Q: What surface of the target does this binder cover? The target is a cell wall hydrolase, and the design is a 67-residue minibinder.

Target sequence: MRSFEWWLTCFSVAALLWFGDSMLPTLQRLDHTPVVIVGNGFDKLDQKDLDEAHVKLCSQRKPCRQLAEAVYFESRGEPILGQRAVAHTILNRVSAGRWPDTVSGVINYRCNFSYTCDGSRKQGYKEKDMHRQALMVAYEAIEGLSKDPTRGADHFIELNKVKDKPKWTRVYSKTVKIGNHTFYASR

Starting binder: MPGFEGMSKKEVEKYVELIAQIVAQDPEHMKKNPRARKYLKALLEEYEKKGGKKDNPSYKIIKEVLE

Predicted structure:
Amino acid sequence: MRSFEWWLTCFSVAALLWFGDSMLPTLQRLDHTPVVIVGNGFDKLDQKDLDEAHVKLCSQRKPCRQLAEAVYFESRGEPILGQRAVAHTILNRVSAGRWPDTVSGVINYRCNFSYTCDGSRKQGYKEKDMHRQALMVAYEAIEGLSKDPTRGADHFIELNKVKDKPKWTRVYSKTVKIGNHTFYASR
Amino acid sequence: MPGFEGMSKKEVEKYVELIAQIVAQDPEHMKKNPRARKYLKALLEEYEKKGGKKDNPSYKIIKEVLE
């Protein structure tokens, strides 16, 4: 029964190969979102070399290392998109004019990031691969190479880990949920 | 200060190639983001300083975003 529906999907892929560049509007639109991993150069990209470069470049700059620290402690168990979201949320605070205008200033502002106040920071980076990933995520965010996935959020929270929701979760606009974090824009 | 000054000529040339591939994924984002523009400008300046050739296809992809 279900194999009949799969045939329709396969037929569409075969039509792509058969018509090349001409007949269906969907096939004509593939020029901006290729369905195959070839044709835009990304199959040739050595992701390992790019990651190594970004880890090295981030490690050379204190603001980037500090952003990576926050990404590690706040999101090391999250999908990479969630780690990117945390990085961009911090950077949105840096540029907002309502928080300190440096990464260090935002991260250490009061105890907004609990890892700065609860002793976790002194334990170091037990998950070395997650710290390496945090460095590359932070670099791509701080240099503008990745998009902000949060629609300008400046707050986030893991709602299922709080007993009582903070007042601001009722006042600020929810923008997106990514992984276990819910993101909010205060304006 | 992105830190490109510490890269060798070979490292900068390879990095220009890698970044051009990222730029090609979403050139409109790169054009519109002030941090990305500053970063790409600094990268191309270091590439040129180290003797990189302007007829390099990867250089041209990045340069087009800045123009």

A: It covers two neighboring patches. The binder's first helix lies against target F42 and a helical face bearing D49, L50, A53, H54 and L57. Its second and third helices, with a nearby loop, meet the target from Y139 to K147, where a helix ends and exposes backbone groups. All structures and binding effects here are computed predictions, not measurements.

Q: Taking the best design so far as the incumbent, does the mutation E17Y give the binder better affinity than the incumbent has?

A: Yes, better predicted affinity, and this variant becomes the incumbent. E17, in the first helix, has no stable partner, whereas tyrosine hydrogen-bonds to target D46. A neutral donor plausibly suits this acidic patch better than another carboxylate. The binder shifts, and its Q25 leaves target F42.

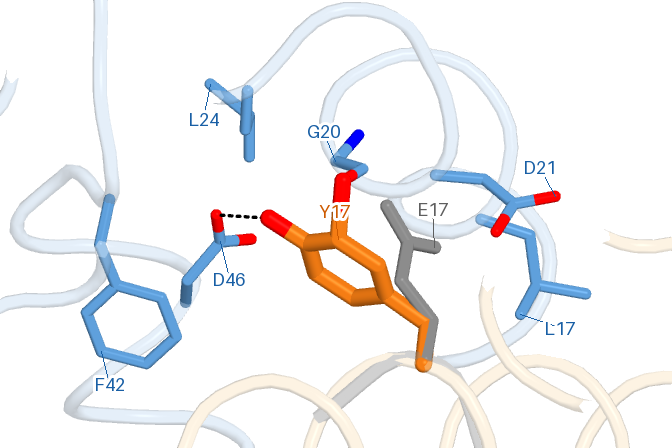
E17Y near target F42 and D46, with the old side chain gray, the new one orange and target residues blue. Here and below, any dashes link polar atoms that lie close in one sampled model; the discussion ignores those that don't recur across predictions.

Q: How does K14L change binding?

A: It sharply erodes predicted binding. K14, in the first helix, rests against target D49; with leucine, no reliable binding arrangement emerges. Losing a positive charge beside an acidic residue is a likely cause.

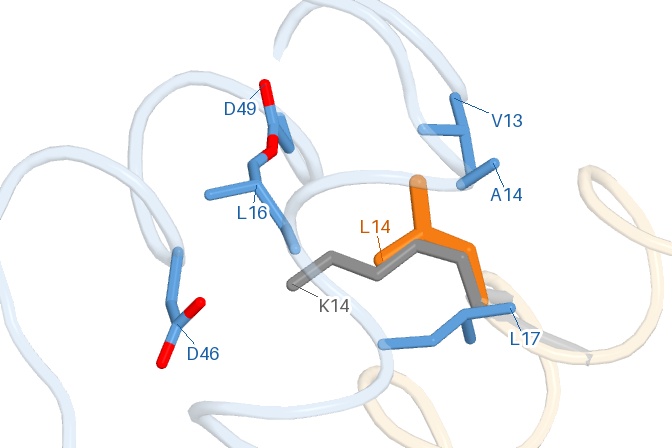
K14L with target L17, D46 and D49.

Q: Is the E13L variant an improvement or a regression?

A: Neither; it is predicted to perform on par, so E13 stays. The binder moves, but neither side chain at this first-helix position keeps contact with the target.

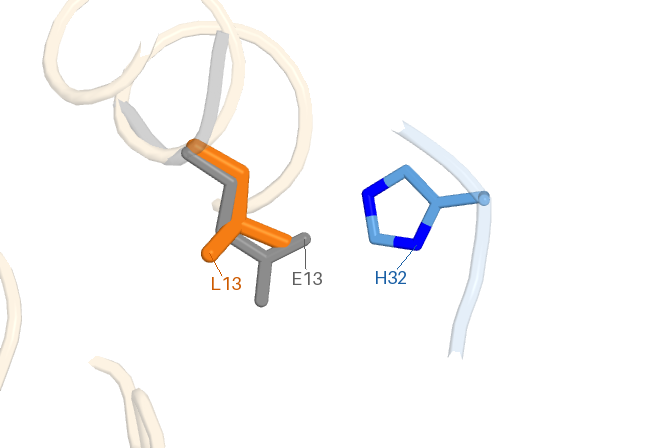
E13L with target H32.

Q: Following N33H, how does the binder compare with the incumbent?

A: It is predicted to bind worse. Loop residue N33 only grazes target G144, while histidine packs against it. As the binder shifts, its R35 gains contact with target E143 but loses a hydrogen bond to the backbone of target A141, possibly a poor trade.

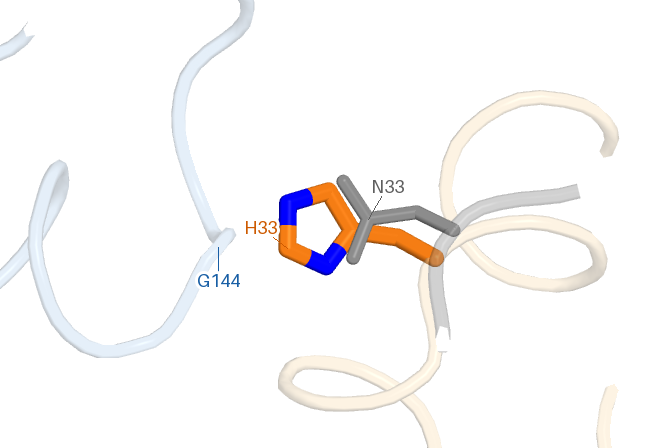
N33H with target G144.

Q: What happens to binding when the binder carries Q25E?

A: Binding is expected to stay level, and the incumbent stands. Q25, in the first helix, now lies against target R29, and glutamate has no lasting contact. That interaction seems to contribute little.

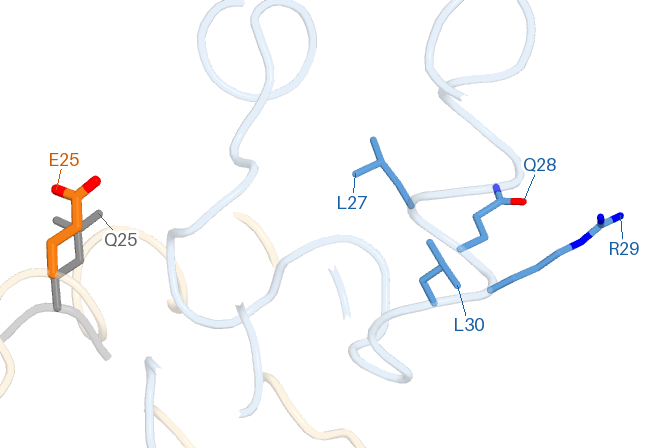
Q25E with target Q28, R29 and L30.

Q: Does R35M give better affinity than the incumbent has?

A: No, poorer predicted affinity. From the third helix, R35 hydrogen-bonds to the backbone of target A141 and I142. Methionine merely brushes target I142, E143 and G144 in a shifted pose. Carbonyls at the end of a helix welcome hydrogen-bond donors, and methionine's lack of one probably explains the loss.

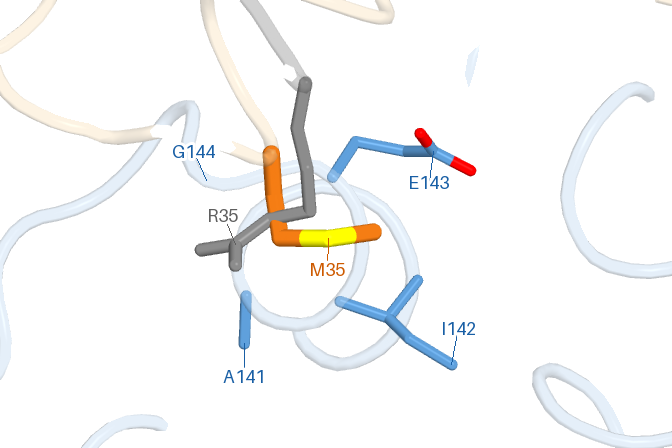
R35M with target A141, I142, E143 and G144.

Q: How do E13V and L18I together change binding?

A: They severely weaken modelled binding, leaving no dependable pose. Binder E13 has no regular partner, but L18, also in the first helix, nestles against target D46, D49 and L50. Isoleucine branches closer to the backbone and may fit badly there, although the two mutations' effects cannot be separated.

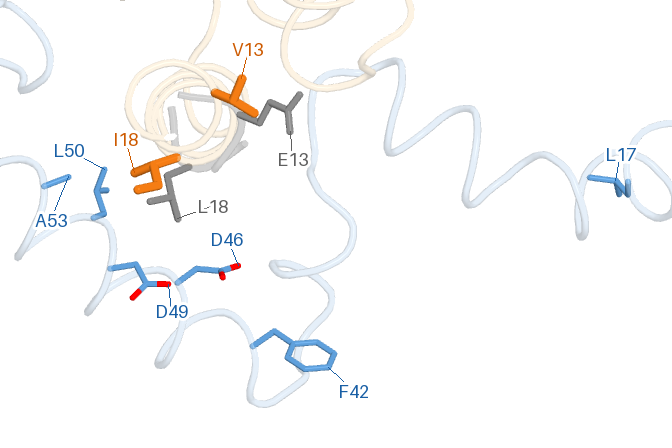
L18I and E13V with target D46, D49 and L50.

Q: Is Y15L an improvement or a regression?

A: A large predicted regression. Y15, in the first helix, lies across target A53, H54 and L57 and hydrogen-bonds to H54. Leucine only skims target L50, A53 and H54. The binder shifts: its M7 leaves target L57, its Y39 switches its hydrogen bond from target Y139 to H54, and its R35 trades the bond to target A141 for contact with E143. The ring and hydroxyl appear to help seat the whole interface.

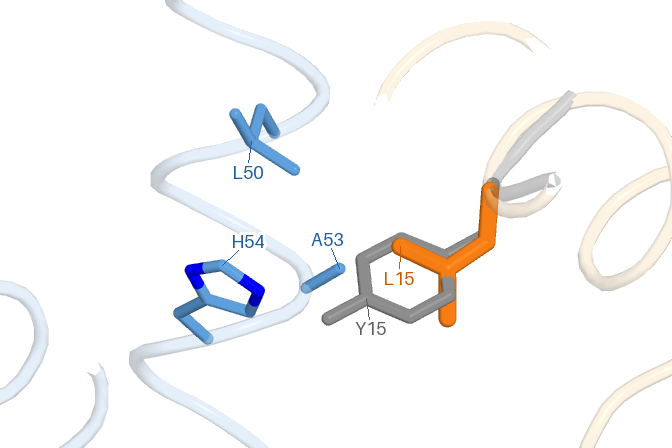
Y15L with target L50, A53 and H54.

Q: With D26Y and S58K, how does the binder compare with the incumbent?

A: It is predicted to bind far worse. Loop residue D26 forms a salt bridge with target K147, which tyrosine replaces with simple packing as the pose changes. Position 58, in the fourth helix, has no stable contact before or after. The lost charge pair is the likelier cause, though it is not isolated.

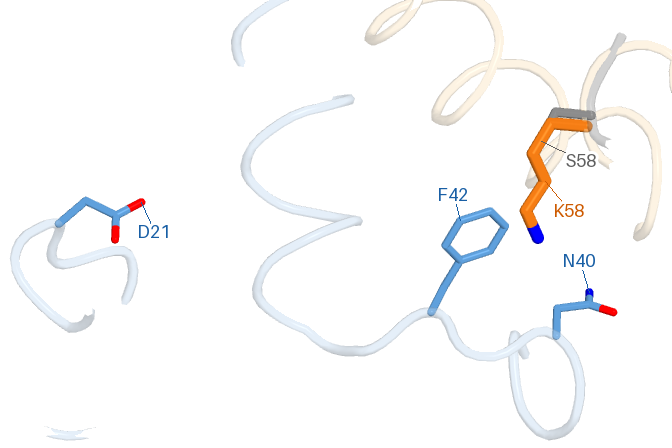
S58K with target D21, N40 and F42.

Q: What happens to binding with L18F?

A: Binding is expected to deteriorate greatly. Where leucine meets target D46, D49 and L50, phenylalanine meets L45 and L50. The binder repositions, bringing its Y15 against target L50. The ring may be too bulky for leucine's place.

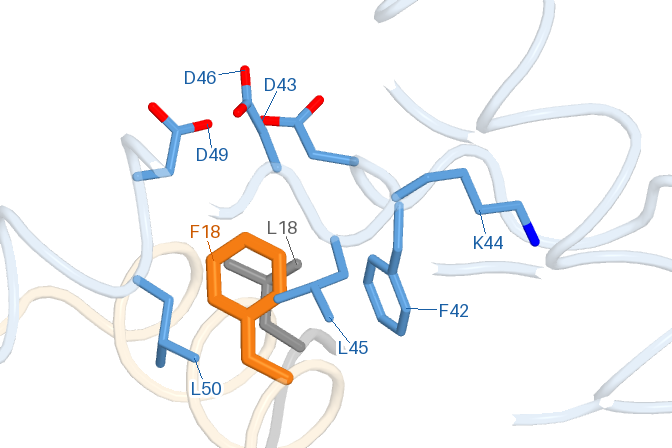
L18F with target L45, D46, D49 and L50.

Q: Do K10V and Y15S give better affinity than the incumbent has?

A: No, far poorer predicted affinity, with no trustworthy placement of the binder. K10, in the first helix, holds no target contact, while serine is too small to reproduce Y15's spread over target A53, H54 and L57. Given Y15L, the missing tyrosine is the main suspect, but K10V may contribute.

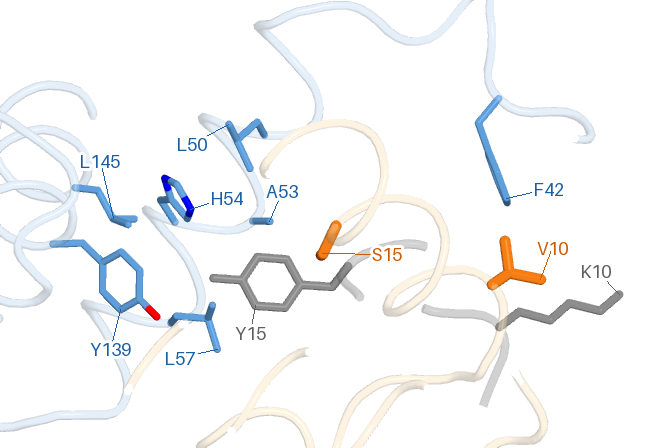
Y15S and K10V with target A53, H54 and L57.

Q: How do L18A and N56D change binding?

A: They greatly erode predicted binding. Alanine touches target L45 in place of D46, D49 and L50, and binder I22 also loses target L50. Loop position 56, previously unengaged, now meets target F42, while binder Y15 and Q25 gain target L50 and T33 respectively. These gains may fail to replace leucine's packing, though either mutation could be responsible.

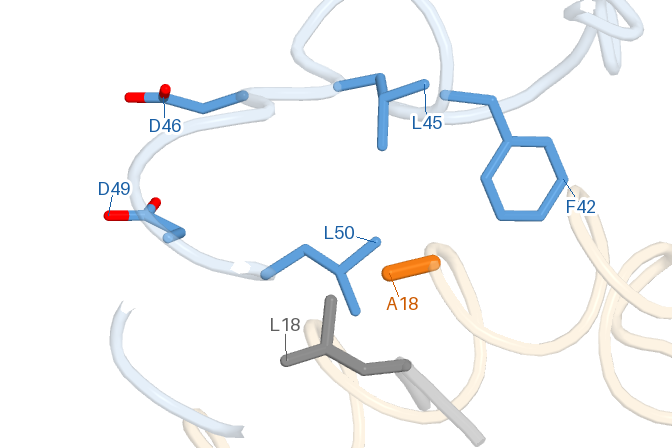
L18A with target L45, D46, D49 and L50.

Q: Is the variant with F4P and Y17W an improvement or a regression?

A: A steep predicted regression, without a convincing bound pose. Loop residue F4 lightly touches target L57 and Y139, and binder Y17 hydrogen-bonds to target D46. Tryptophan is bulkier and lacks the hydroxyl, while proline restricts the backbone; either could matter.

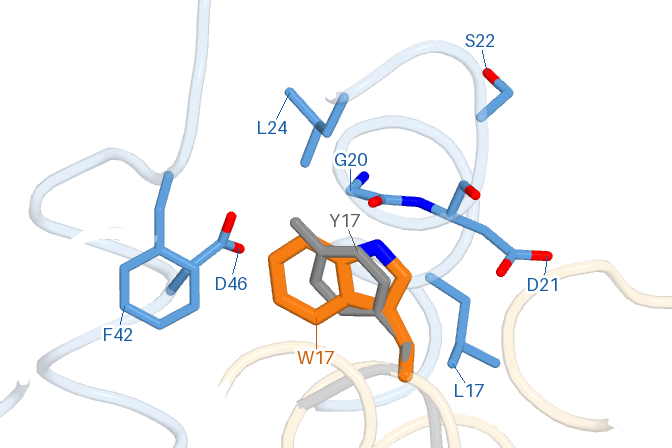
Y17W with target L24, F42 and D46.

Q: Following G6K, how does the binder compare with the incumbent?

A: It is predicted to bind comparably, so the mutation is not kept. The pose changes, but this loop position has no persistent target contact as glycine or lysine.

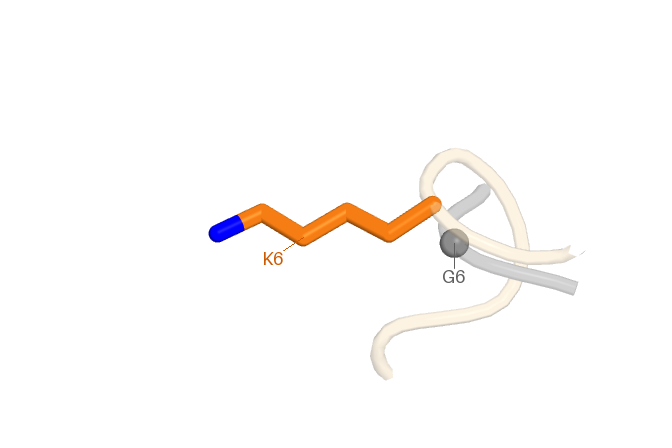
G6K, with no target residue near enough to be drawn.

Q: What happens to binding when the binder carries R35E?

A: Binding is expected to deteriorate sharply. Arginine's bonds to the backbone of target A141 and I142 disappear, the binder shifts, and glutamate only grazes target I142, E143 and G144. The loss exceeds that with methionine, plausibly because negative charge now faces the target's carbonyls and E143.

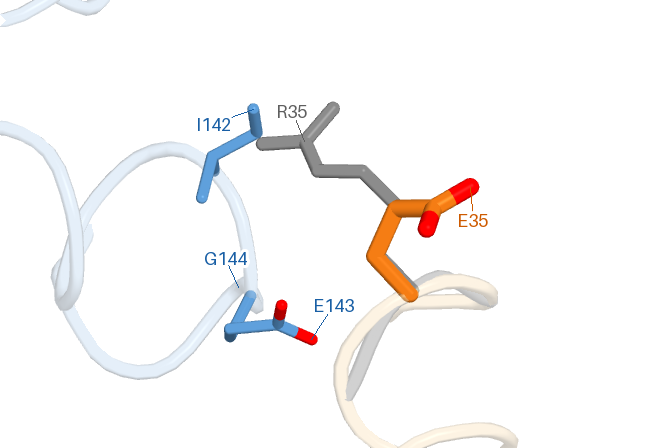
R35E with target I142, E143 and G144.

Q: Does K14F give better affinity than the incumbent has?

A: No, much poorer predicted affinity. Lysine lies against target D49, whereas the phenylalanine variant finds no reliable pose. An aromatic ring fares like leucine, suggesting that this acidic surface prefers a charged partner to a hydrophobic one.

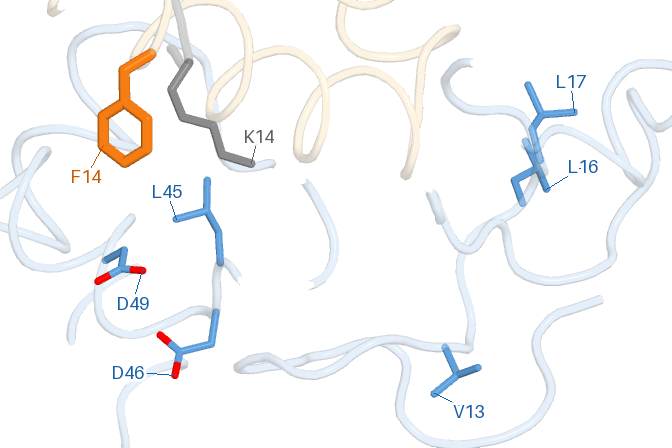
K14F with target L45, D46 and D49.

Q: How does N33E change binding?

A: It boosts predicted binding and joins E17Y in the incumbent. Glutamate rests against target G144, which asparagine hardly reaches. The binder shifts, and its R35 loses the backbone bond to target I142 but keeps the one to A141. Histidine also packs against target G144 and does worse, so that contact alone does not explain the gain.

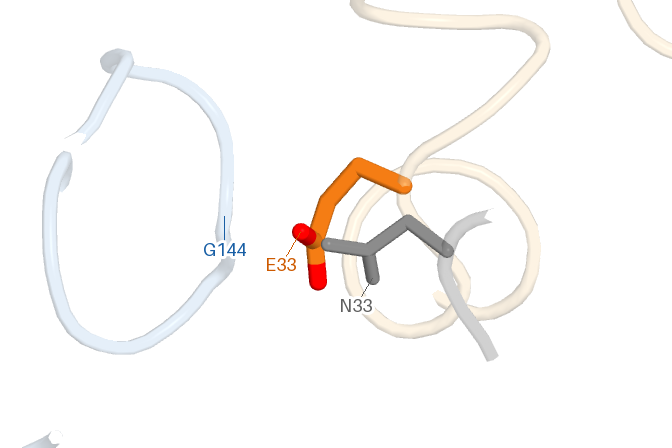
N33E with target G144.

Q: Is the variant with Y39H and K63Q an improvement or a regression?

A: A predicted improvement, and both mutations are kept. In the third helix, histidine preserves tyrosine's hydrogen bond to target Y139 and its packing against target Y139, E143 and L145. Position 63, in the fourth helix, has no steady partner either way. Elsewhere, binder F4 replaces M7 against target L57, and binder Y17 gains a hydrogen bond to the backbone of target G41, while losing its packing, but not its bond, with target D46. Neither mutation can take the credit alone.

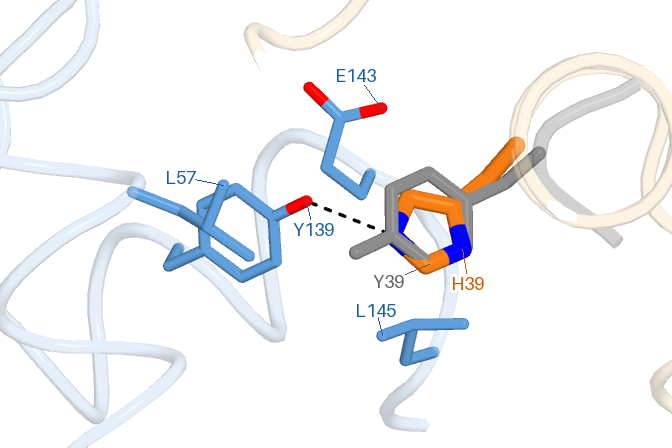
Y39H with target L57, Y139, E143 and L145.

Q: Which design is best overall?

A: The one carrying E17Y, N33E, Y39H and K63Q. It is predicted to bind far better than the starting design, with a confidently modelled interface.

Final binder: MPGFEGMSKKEVEKYVYLIAQIVAQDPEHMKKEPRARKHLKALLEEYEKKGGKKDNPSYKIIQEVLE

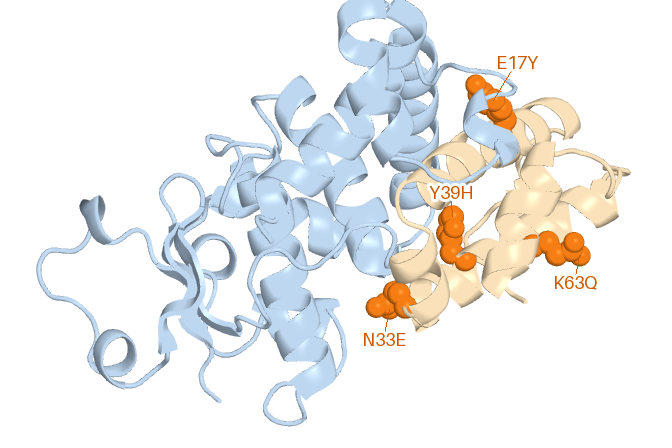
The whole final complex, with the target pale blue, the binder pale orange and side chains that differ from the start as orange spheres.

Q: What does this target want from a binder?

A: Along the binder's first helix, the predictions favor closely fitted packing beside partners for the target's acids. K14 forms salt bridges with target D46 and D49, and Y17 hydrogen-bonds to target D46 and the backbone of G41. Y15 covers target L50, A53, H54 and L57 and bonds to H54, while position 18 suits a side chain of leucine's size and shape.

At the other patch, they favor a positive donor, R35, for the target's exposed backbone, and glutamate at position 33 beside target G144. An acid at position 26 probably helps by pairing with target K147. Position 39 accommodates a ring that can hydrogen-bond to target Y139, with histidine favored when accompanied by K63Q.

They argue against hydrophobic replacements for binder K14, shrinking Y15, enlarging L18, histidine at 33, and methionine or especially glutamate at 35. The single mutations at binder positions 6, 13 and 25 make little difference to predicted binding.